# Redesigning a minibinder against ribosomal RNA large subunit methyltransferase H

The starting design is a helical minibinder of 85 residues, with no reliably modelled position on its target, the bacterial ribosomal RNA large subunit methyltransferase H. All structures and changes in binding described here are computed, not measured.

Target sequence: MKLKLLAVGKIKREAFQNLADEYERRIRHFHPLEVVEIPDEKVNDRADIPKILEKEALRVEKQLKRDAYLIVLDEKGEQWSSVDLAWELGRLFQEPVSEIAFLIGGAFGIADSLKQQAKVRLSLSKLTLPHQLARVLTLEQLYRALTILKNVPYHHE

Starting design: SDEAEDRSVMALAYSILFMASQQLPNDAEAKALVRELRRLLRRLRRVRRSRDPDSREGRRLRRRLRRAIERVGKRILRIQEAAQQ

Predicted structure:
Amino acid sequence: MKLKLLAVGKIKREAFQNLADEYERRIRHFHPLEVVEIPDEKVNDRADIPKILEKEALRVEKQLKRDAYLIVLDEKGEQWSSVDLAWELGRLFQEPVSEIAFLIGGAFGIADSLKQQAKVRLSLSKLTLPHQLARVLTLEQLYRALTILKNVPYHHE
Amino acid sequence: SDEAEDRSVMALAYSILFMASQQLPNDAEAKALVRELRRLLRRLRRVRRSRDPDSREGRRLRRRLRRAIERVGKRILRIQEAAQQ
């Protein structure tokens, strides 16, 4: 069972890359993590956005295992507490799924085809978040969820 | 409430199973206890999704399963703690 983070686009600012690297290292002390950067498309004409999103979706689909448990980040999705995320990960670790995959879309979001394929649409915030910050926050929340799982027995008595 | 107690026990079980997937002693008893914890957790989830989990019979079964999960879980934790020393 692997945790996978699929992100459309690259981190361009060193500060965000350093934070992402740090939380990736912290997660990997608890659980295997694969981070995949999906090439994005340049947008020359806003009328091309739907076609660009489908092209990005095809690239994402190539990186997903057949029966991956797909969670897409979507500002219109469900909002979970950090405890809810920890519970869901704990449950999923006991299920016969090939991988748990989190998807962060590019600048123009995620194709509807991927949103329909997802098991969960998860919102980090009702506020619009820039891609690089959303990546760092997703990694931080994954790390936090794993620490919550580890600490439950320590405080159960 | 039964719901809150179920959630607490299930969180404990998920946490123990997560830690066991990271590091479990090569010990036949430890492996058997992990299998038993999974079976108990599946049974509790089934009762919770049954037609009437809040009936007198449903609540009684949930309590029995919670106690069993706690007992098995604590034994696994003791084995894990001993292995870390």

Each round makes substitutions in the incumbent, the best design so far, and compares the variant with it.

## Round 1: A11R+F18Y

What follows from adding a charge and a hydroxyl group to helix 1?

Result: Predicted affinity is essentially unchanged, and the starting design remains the incumbent. Neither version docks convincingly, so no contact can be assigned to either position.

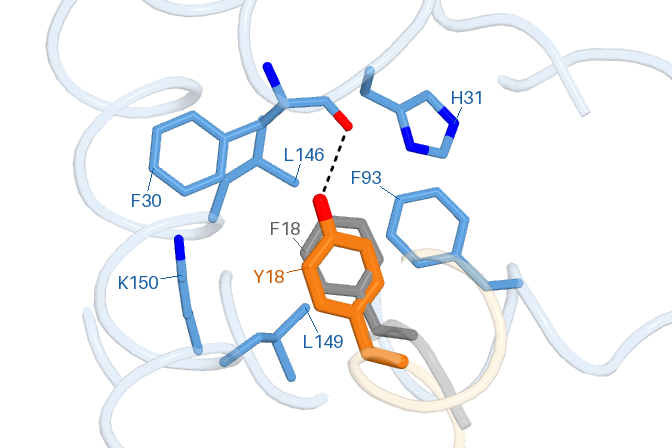
F18Y is shown near target F30, F93 and L149, with the old side chain gray, the new one orange and target residues blue. The close-ups each come from a single predicted structure, whose polar contacts are dashed; the discussion ignores those that don't recur across predictions.

## Round 2: E70R

Does reversing a charge on helix 3 matter?

Result: The variant is predicted to bind about as tightly as the incumbent and is not kept. The new arginine finds no consistent partner on the target.

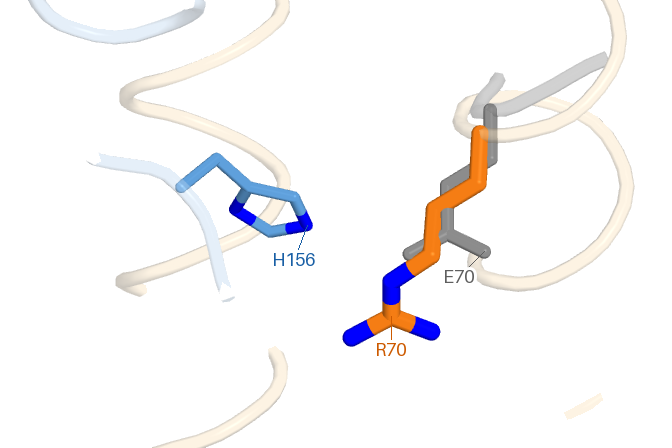
E70R is shown with target H156.

## Round 3: R45Y

How does an aromatic ring fare in place of an arginine on helix 2?

Result: The substitution is computed to be unfavorable and is dropped. The binder's placement is uncertain before and after, so contacts offer no explanation.

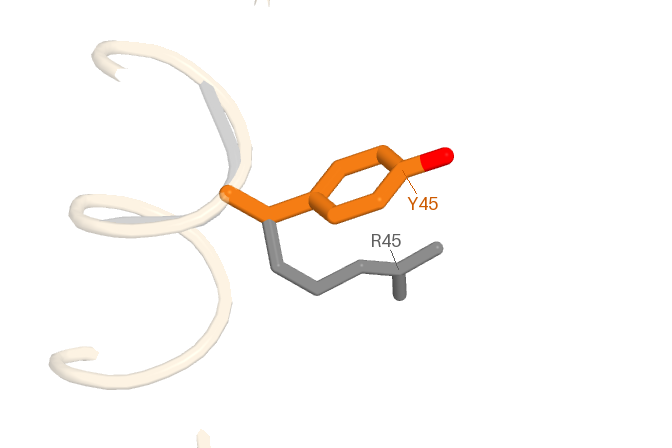
R45Y is shown with the old binder laid onto the new pose and no target residue close enough to draw.

## Round 4: L12R+E70L

What if helix 1 trades a leucine for a charge while helix 3 does the opposite?

Result: Predicted affinity decreases, and the incumbent stays. Without a dependable docking arrangement, the loss cannot be traced to either substitution.

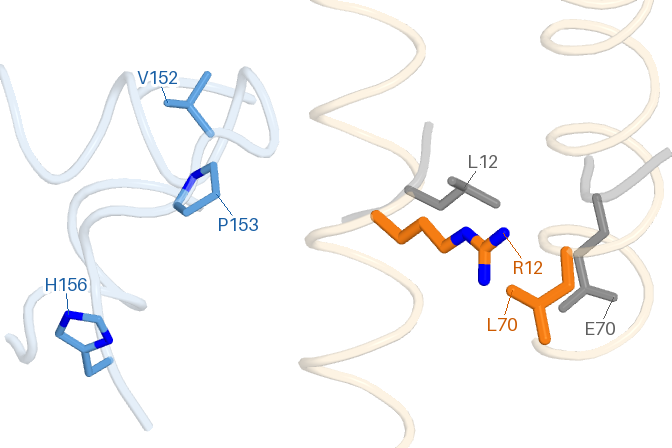
L12R+E70L is shown with target V152, P153 and H156.

## Round 5: K74I

Can a branched hydrocarbon replace a lysine on helix 3?

Result: This variant is predicted to bind more weakly and is set aside. It has no settled position on the target.

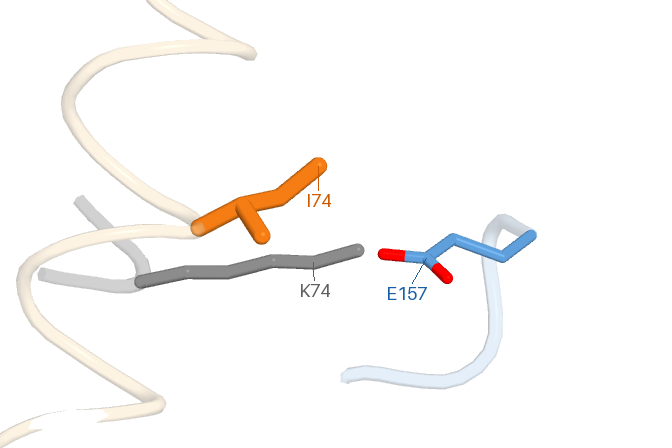
K74I is shown with target E157.

## Round 6: I16A+R45L

What comes of trimming a side chain on helix 1 and removing a charge from helix 2?

Result: The pair is computed to be unfavorable and is discarded. Docking remains uncertain, leaving the cause open.

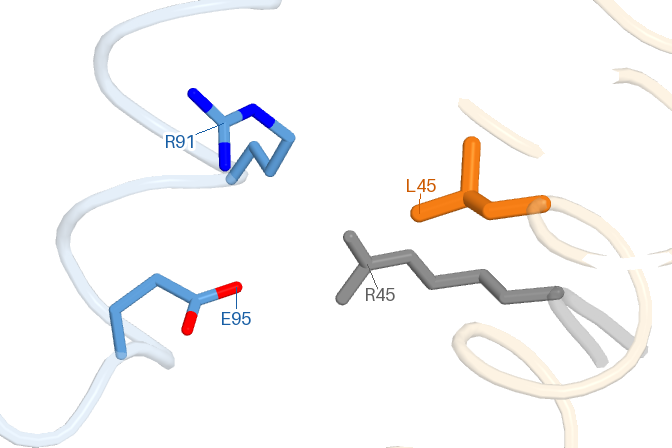
R45L is shown with target R91 and E95.

## Round 7: K74T

How does a small polar residue do at position 74?

Result: Predicted affinity decreases, so the starting design stays. Threonine and isoleucine both remove a charge and suit helices less well than lysine, but no trustworthy contacts show whether either property matters.

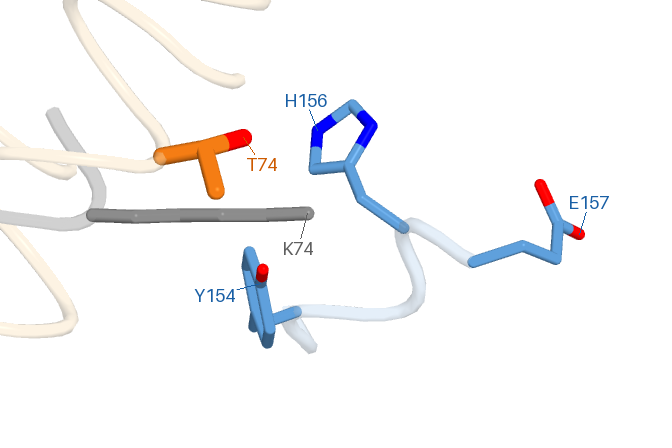
K74T is shown with target Y154, H156 and E157.

## Round 8: S15G+Q80H

What happens with glycine in helix 1 and histidine in helix 3?

Result: The variant is predicted to bind far more tightly and becomes the incumbent. A well-defined binding arrangement appears, in which binder G15 grazes target L149 and P153, and binder H80 hydrogen-bonds to target Y154. Glycine usually destabilizes a helix, but its lack of a side chain may let helix 1 lie closer to the target. Either substitution, or both, could be responsible.

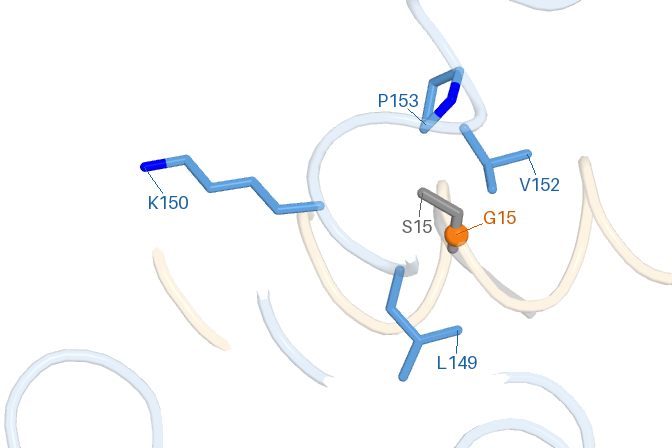
S15G is shown with target L149, K150, V152 and P153.

## Round 9: E70N

Can a neutral amide stand in for this glutamate on helix 3?

Result: The modelled interface deteriorates, and the substitution is not kept. Binder E70 lightly touches target H156, whereas the shorter asparagine holds no lasting contact. Binder M10 also loses its packing against target W87, suggesting a small shift beyond the substituted site.

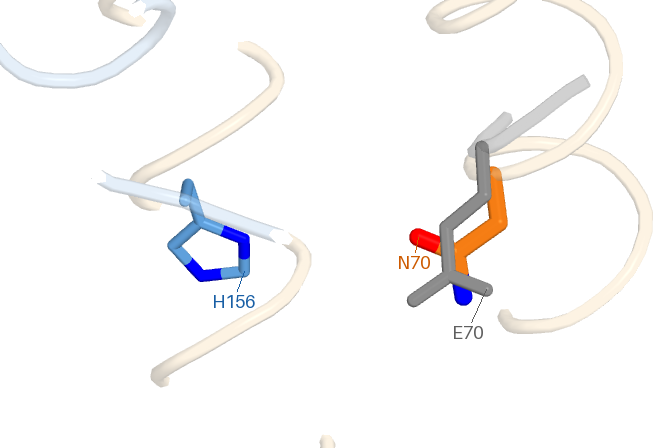
E70N is shown with target H156.

## Round 10: G15I+F18I

How does helix 1 respond to a pair of isoleucines?

Result: Predicted affinity decreases sharply, and the incumbent stands. The variant no longer docks reliably. In the incumbent, binder F18 nestles among target F30, F93, L146, L149 and K150, a largely nonpolar pocket that isoleucine may fill poorly. Isoleucine at 15 could also crowd target L149 and P153. The two effects cannot be separated.

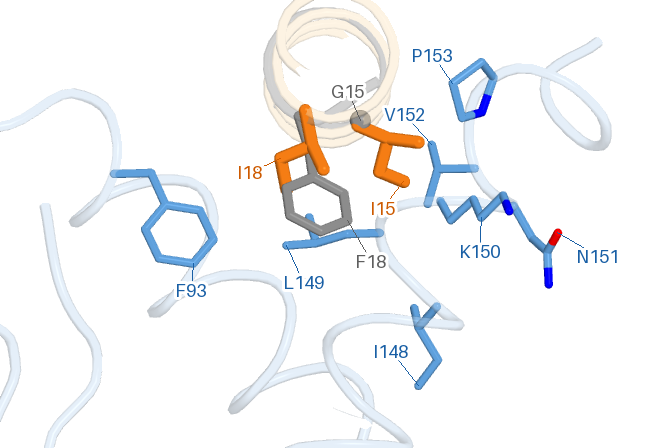
G15I+F18I is shown laid onto the earlier design's pose, with target residues including F93, L149 and P153.

## Round 11: R7M+L12F

What do methionine and phenylalanine bring to the early part of helix 1?

Result: The variant is predicted to bind more weakly and is dropped. Binder R7 lies against target W87, where arginine's flat charged group can suit an aromatic face, but methionine keeps no stable contact. F12 touches target P153 and H156, as leucine does. Helix 3 gains packing, from E70 to target H156 and from L77 and E81 to target Y154, so added contacts do not guarantee a better prediction.

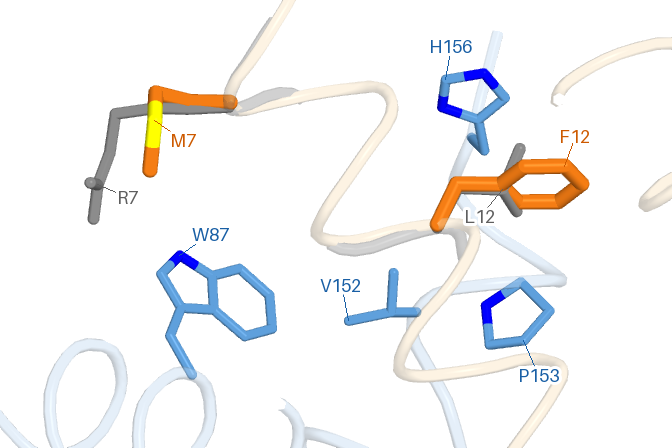
R7M+L12F is shown with target W87, V152, P153 and H156.

## Round 12: M10A+I16V

What is the effect of shortening two nonpolar side chains on helix 1?

Result: The pair is computed to be unfavorable, leaving the incumbent in place. Alanine loses the packing of binder M10 against target W87, while valine keeps the contact of I16 with target P153. Lost coverage of the tryptophan is a plausible cause, though not an isolated one. Binder R45 also ceases to sit near the like charge of target R91, without rescuing the variant.

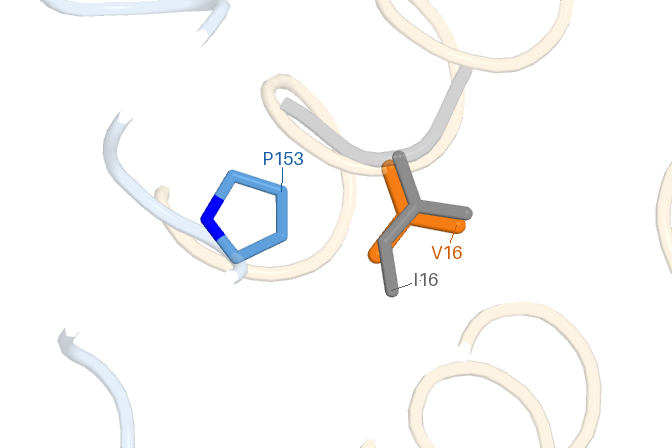
I16V is shown with target P153.

## Round 13: A11L

What does a longer nonpolar side chain do at position 11?

Result: Predicted affinity increases greatly, and A11L joins S15G+Q80H in the incumbent. Alanine touches only target W87, while leucine also reaches A86 and V152, probably filling a nonpolar hollow and shielding it from water. Neighboring contacts adjust: binder R7 gains a backbone hydrogen bond with target W87, binder L12 shifts from target P153 to V152, and binder Q22 stops packing against target F30. Here the gain belongs to a single substitution.

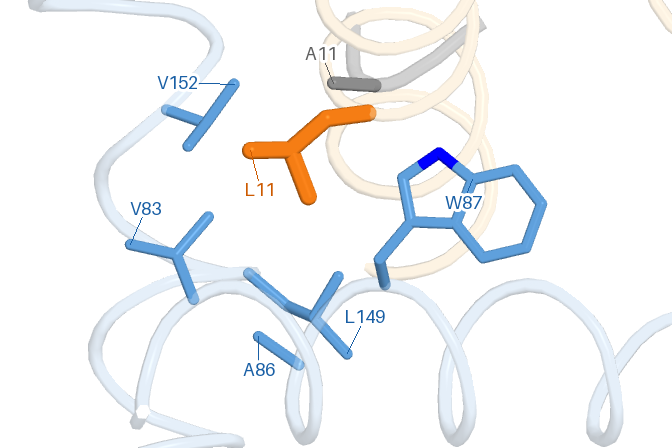
A11L is shown with target V83, A86, W87, L149 and V152.

## Round 14: R45E+E70N

What if a charge reversal on helix 2 accompanies asparagine at 70?

Result: The modelled interface improves, and both substitutions are carried forward. Binder R45 has no persistent contact in the preceding design, whereas E45 just reaches target R91. A negative charge plausibly suits that positive neighbor, although no salt bridge is seen. N70 again gives up the light touch on target H156. E70N alone is computed to be unfavorable in round 9, which points toward R45E, but that comparison lacks L11 and cannot settle the credit.

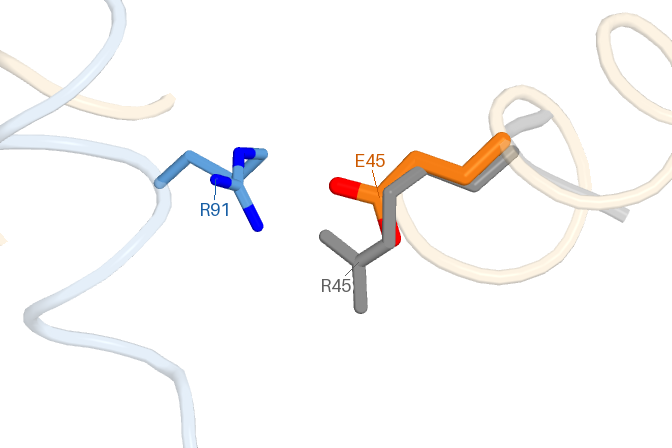
R45E is shown with target R91.

## Round 15: L11F+E81T

How do an aromatic ring at 11 and a threonine near the end of helix 3 fare?

Result: The variant is predicted to bind far more weakly and is discarded. Its placement becomes uncertain. The space among target A86, W87 and V152 accommodates leucine but may not accept a larger, rigid ring. Binder E81 only brushes target Y154, so position 11 is the likelier cause, though E81T may contribute.

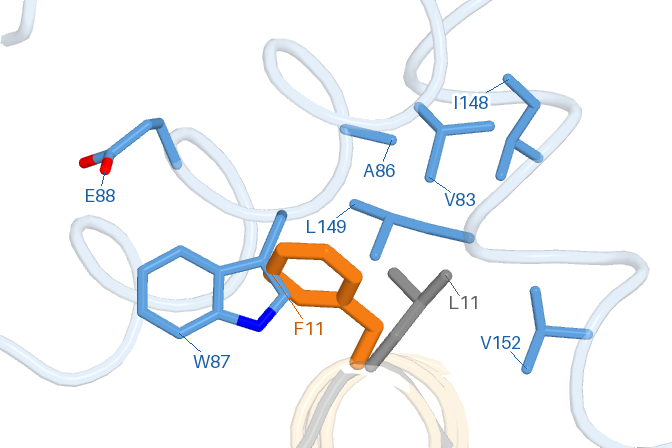
L11F is shown laid onto the earlier design's pose, with target residues including A86, W87 and V152.

## Round 16: L17Q+L77N

Can polar amides replace leucines on helices 1 and 3?

Result: The modelled interface deteriorates severely, and the incumbent stays. Binder L17 rests against target Q94, and binder L77 against target P153 and E157, but the variant has no dependable docking arrangement. Even polar target residues offer carbon surface for packing, and amides are costly to bury without hydrogen-bond partners. Either substitution might also disturb the binder's own fold.

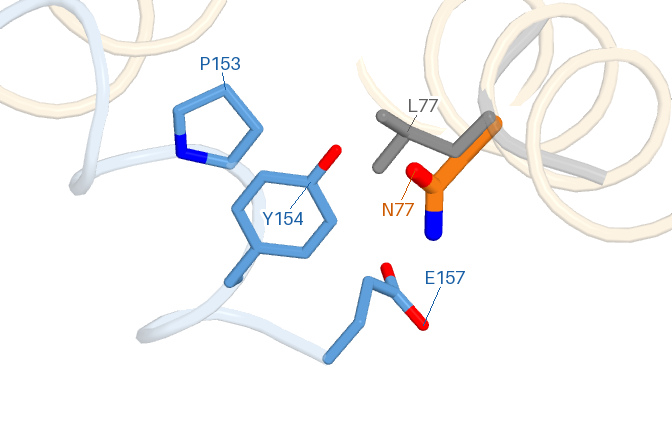
L77N is shown laid onto the earlier design's pose, with target P153, Y154 and E157.

## Round 17: R7M+I16K

What happens when helix 1 loses a positive charge at 7 and gains one at 16?

Result: The pair is computed to be strongly unfavorable and is dropped. Methionine preserves the packing and backbone hydrogen bond with target W87, but cannot form the salt bridge that binder R7 now makes with target D84. K16 still touches target P153, though it brings a charge to a nonpolar ring, and binder L12 loses contact with target H156. Both charge changes may matter.

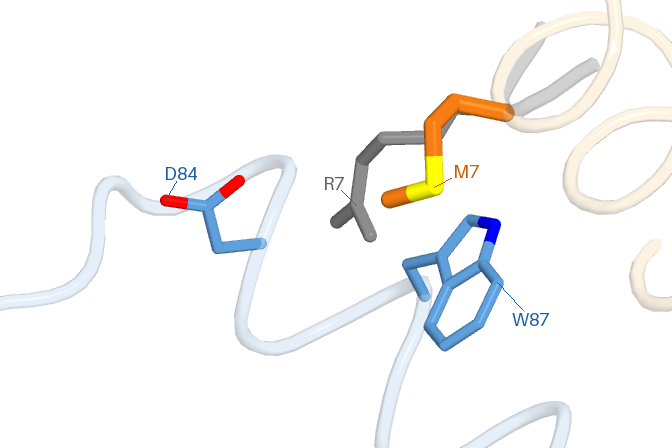
R7M is shown with target D84 and W87.

## Round 18: R7V+F18W

How does the design take a smaller residue at 7 and a larger ring at 18?

Result: Predicted affinity decreases steeply, and the incumbent is retained. The variant cannot be placed reliably. Valine has no charge to pair with target D84, and tryptophan may be too bulky for the pocket that holds binder F18. Neither substitution is tested alone.

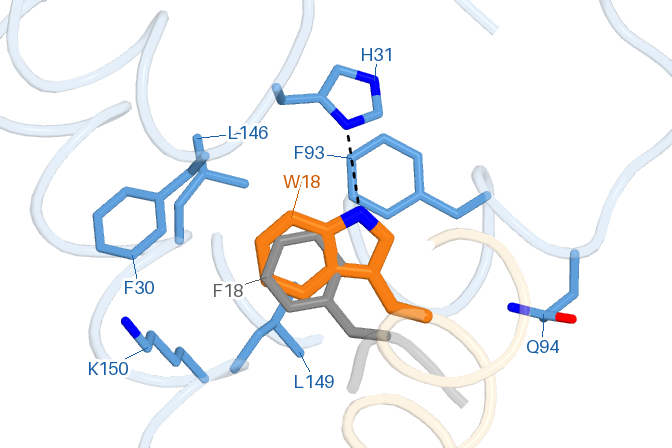
F18W is shown with target residues including F30, F93, L146, L149 and K150.

## The final design

The best design overall comes from round 14 and carries A11L+S15G+R45E+E70N+Q80H. It is predicted to bind far more tightly than the starting design, with a confidently modelled interface.

Final design: SDEAEDRSVMLLAYGILFMASQQLPNDAEAKALVRELRRLLRRLERVRRSRDPDSREGRRLRRRLRRAINRVGKRILRIHEAAQQ

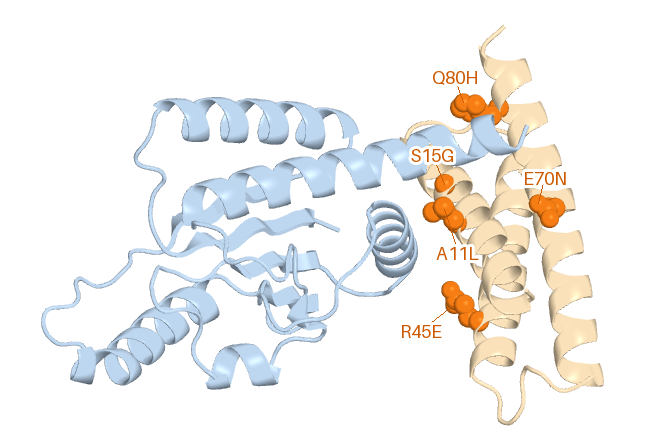
The whole final complex is shown with the target pale blue, the binder pale orange and side chains that differ from the start as orange spheres.

## What this target wants from a binder

The predictions favor a helix laid along the target's mostly helical surface, spanning W87, the pocket around F30, F93 and L149, and the stretch from V152 to H156. Binder helix 1 carries most of this interface. The clearest preference is for leucine over alanine at 11, against target A86, W87 and V152. Designs also fare best with phenylalanine at 18 in the pocket and glycine at 15, though that evidence comes from paired substitutions.

Around these, the predictions favor nonpolar packing: binder M10 on target W87, L12 on V152 and H156, I16 on P153, L17 on Q94, and L77 on P153 and E157. Binder Y14 covers target W87, G90, R91 and Q94, but is never varied.

Among polar contacts, they favor arginine at 7, which pairs with target D84 and lies against W87, and more tentatively glutamate at 45 near target R91. Binder Q22 hydrogen-bonds to the backbone of target F30, and binder R38 to target Q94, both untested. The hydrogen bond from binder H80 is not among the final design's main contacts.

The predictions argue against bulk at 15, a ring at 11, a smaller or larger residue at 18, removing the charge at 7, shortening M10, and polar residues at 16, 17 or 77. Each warning rests on paired substitutions, so it is a lead to test singly.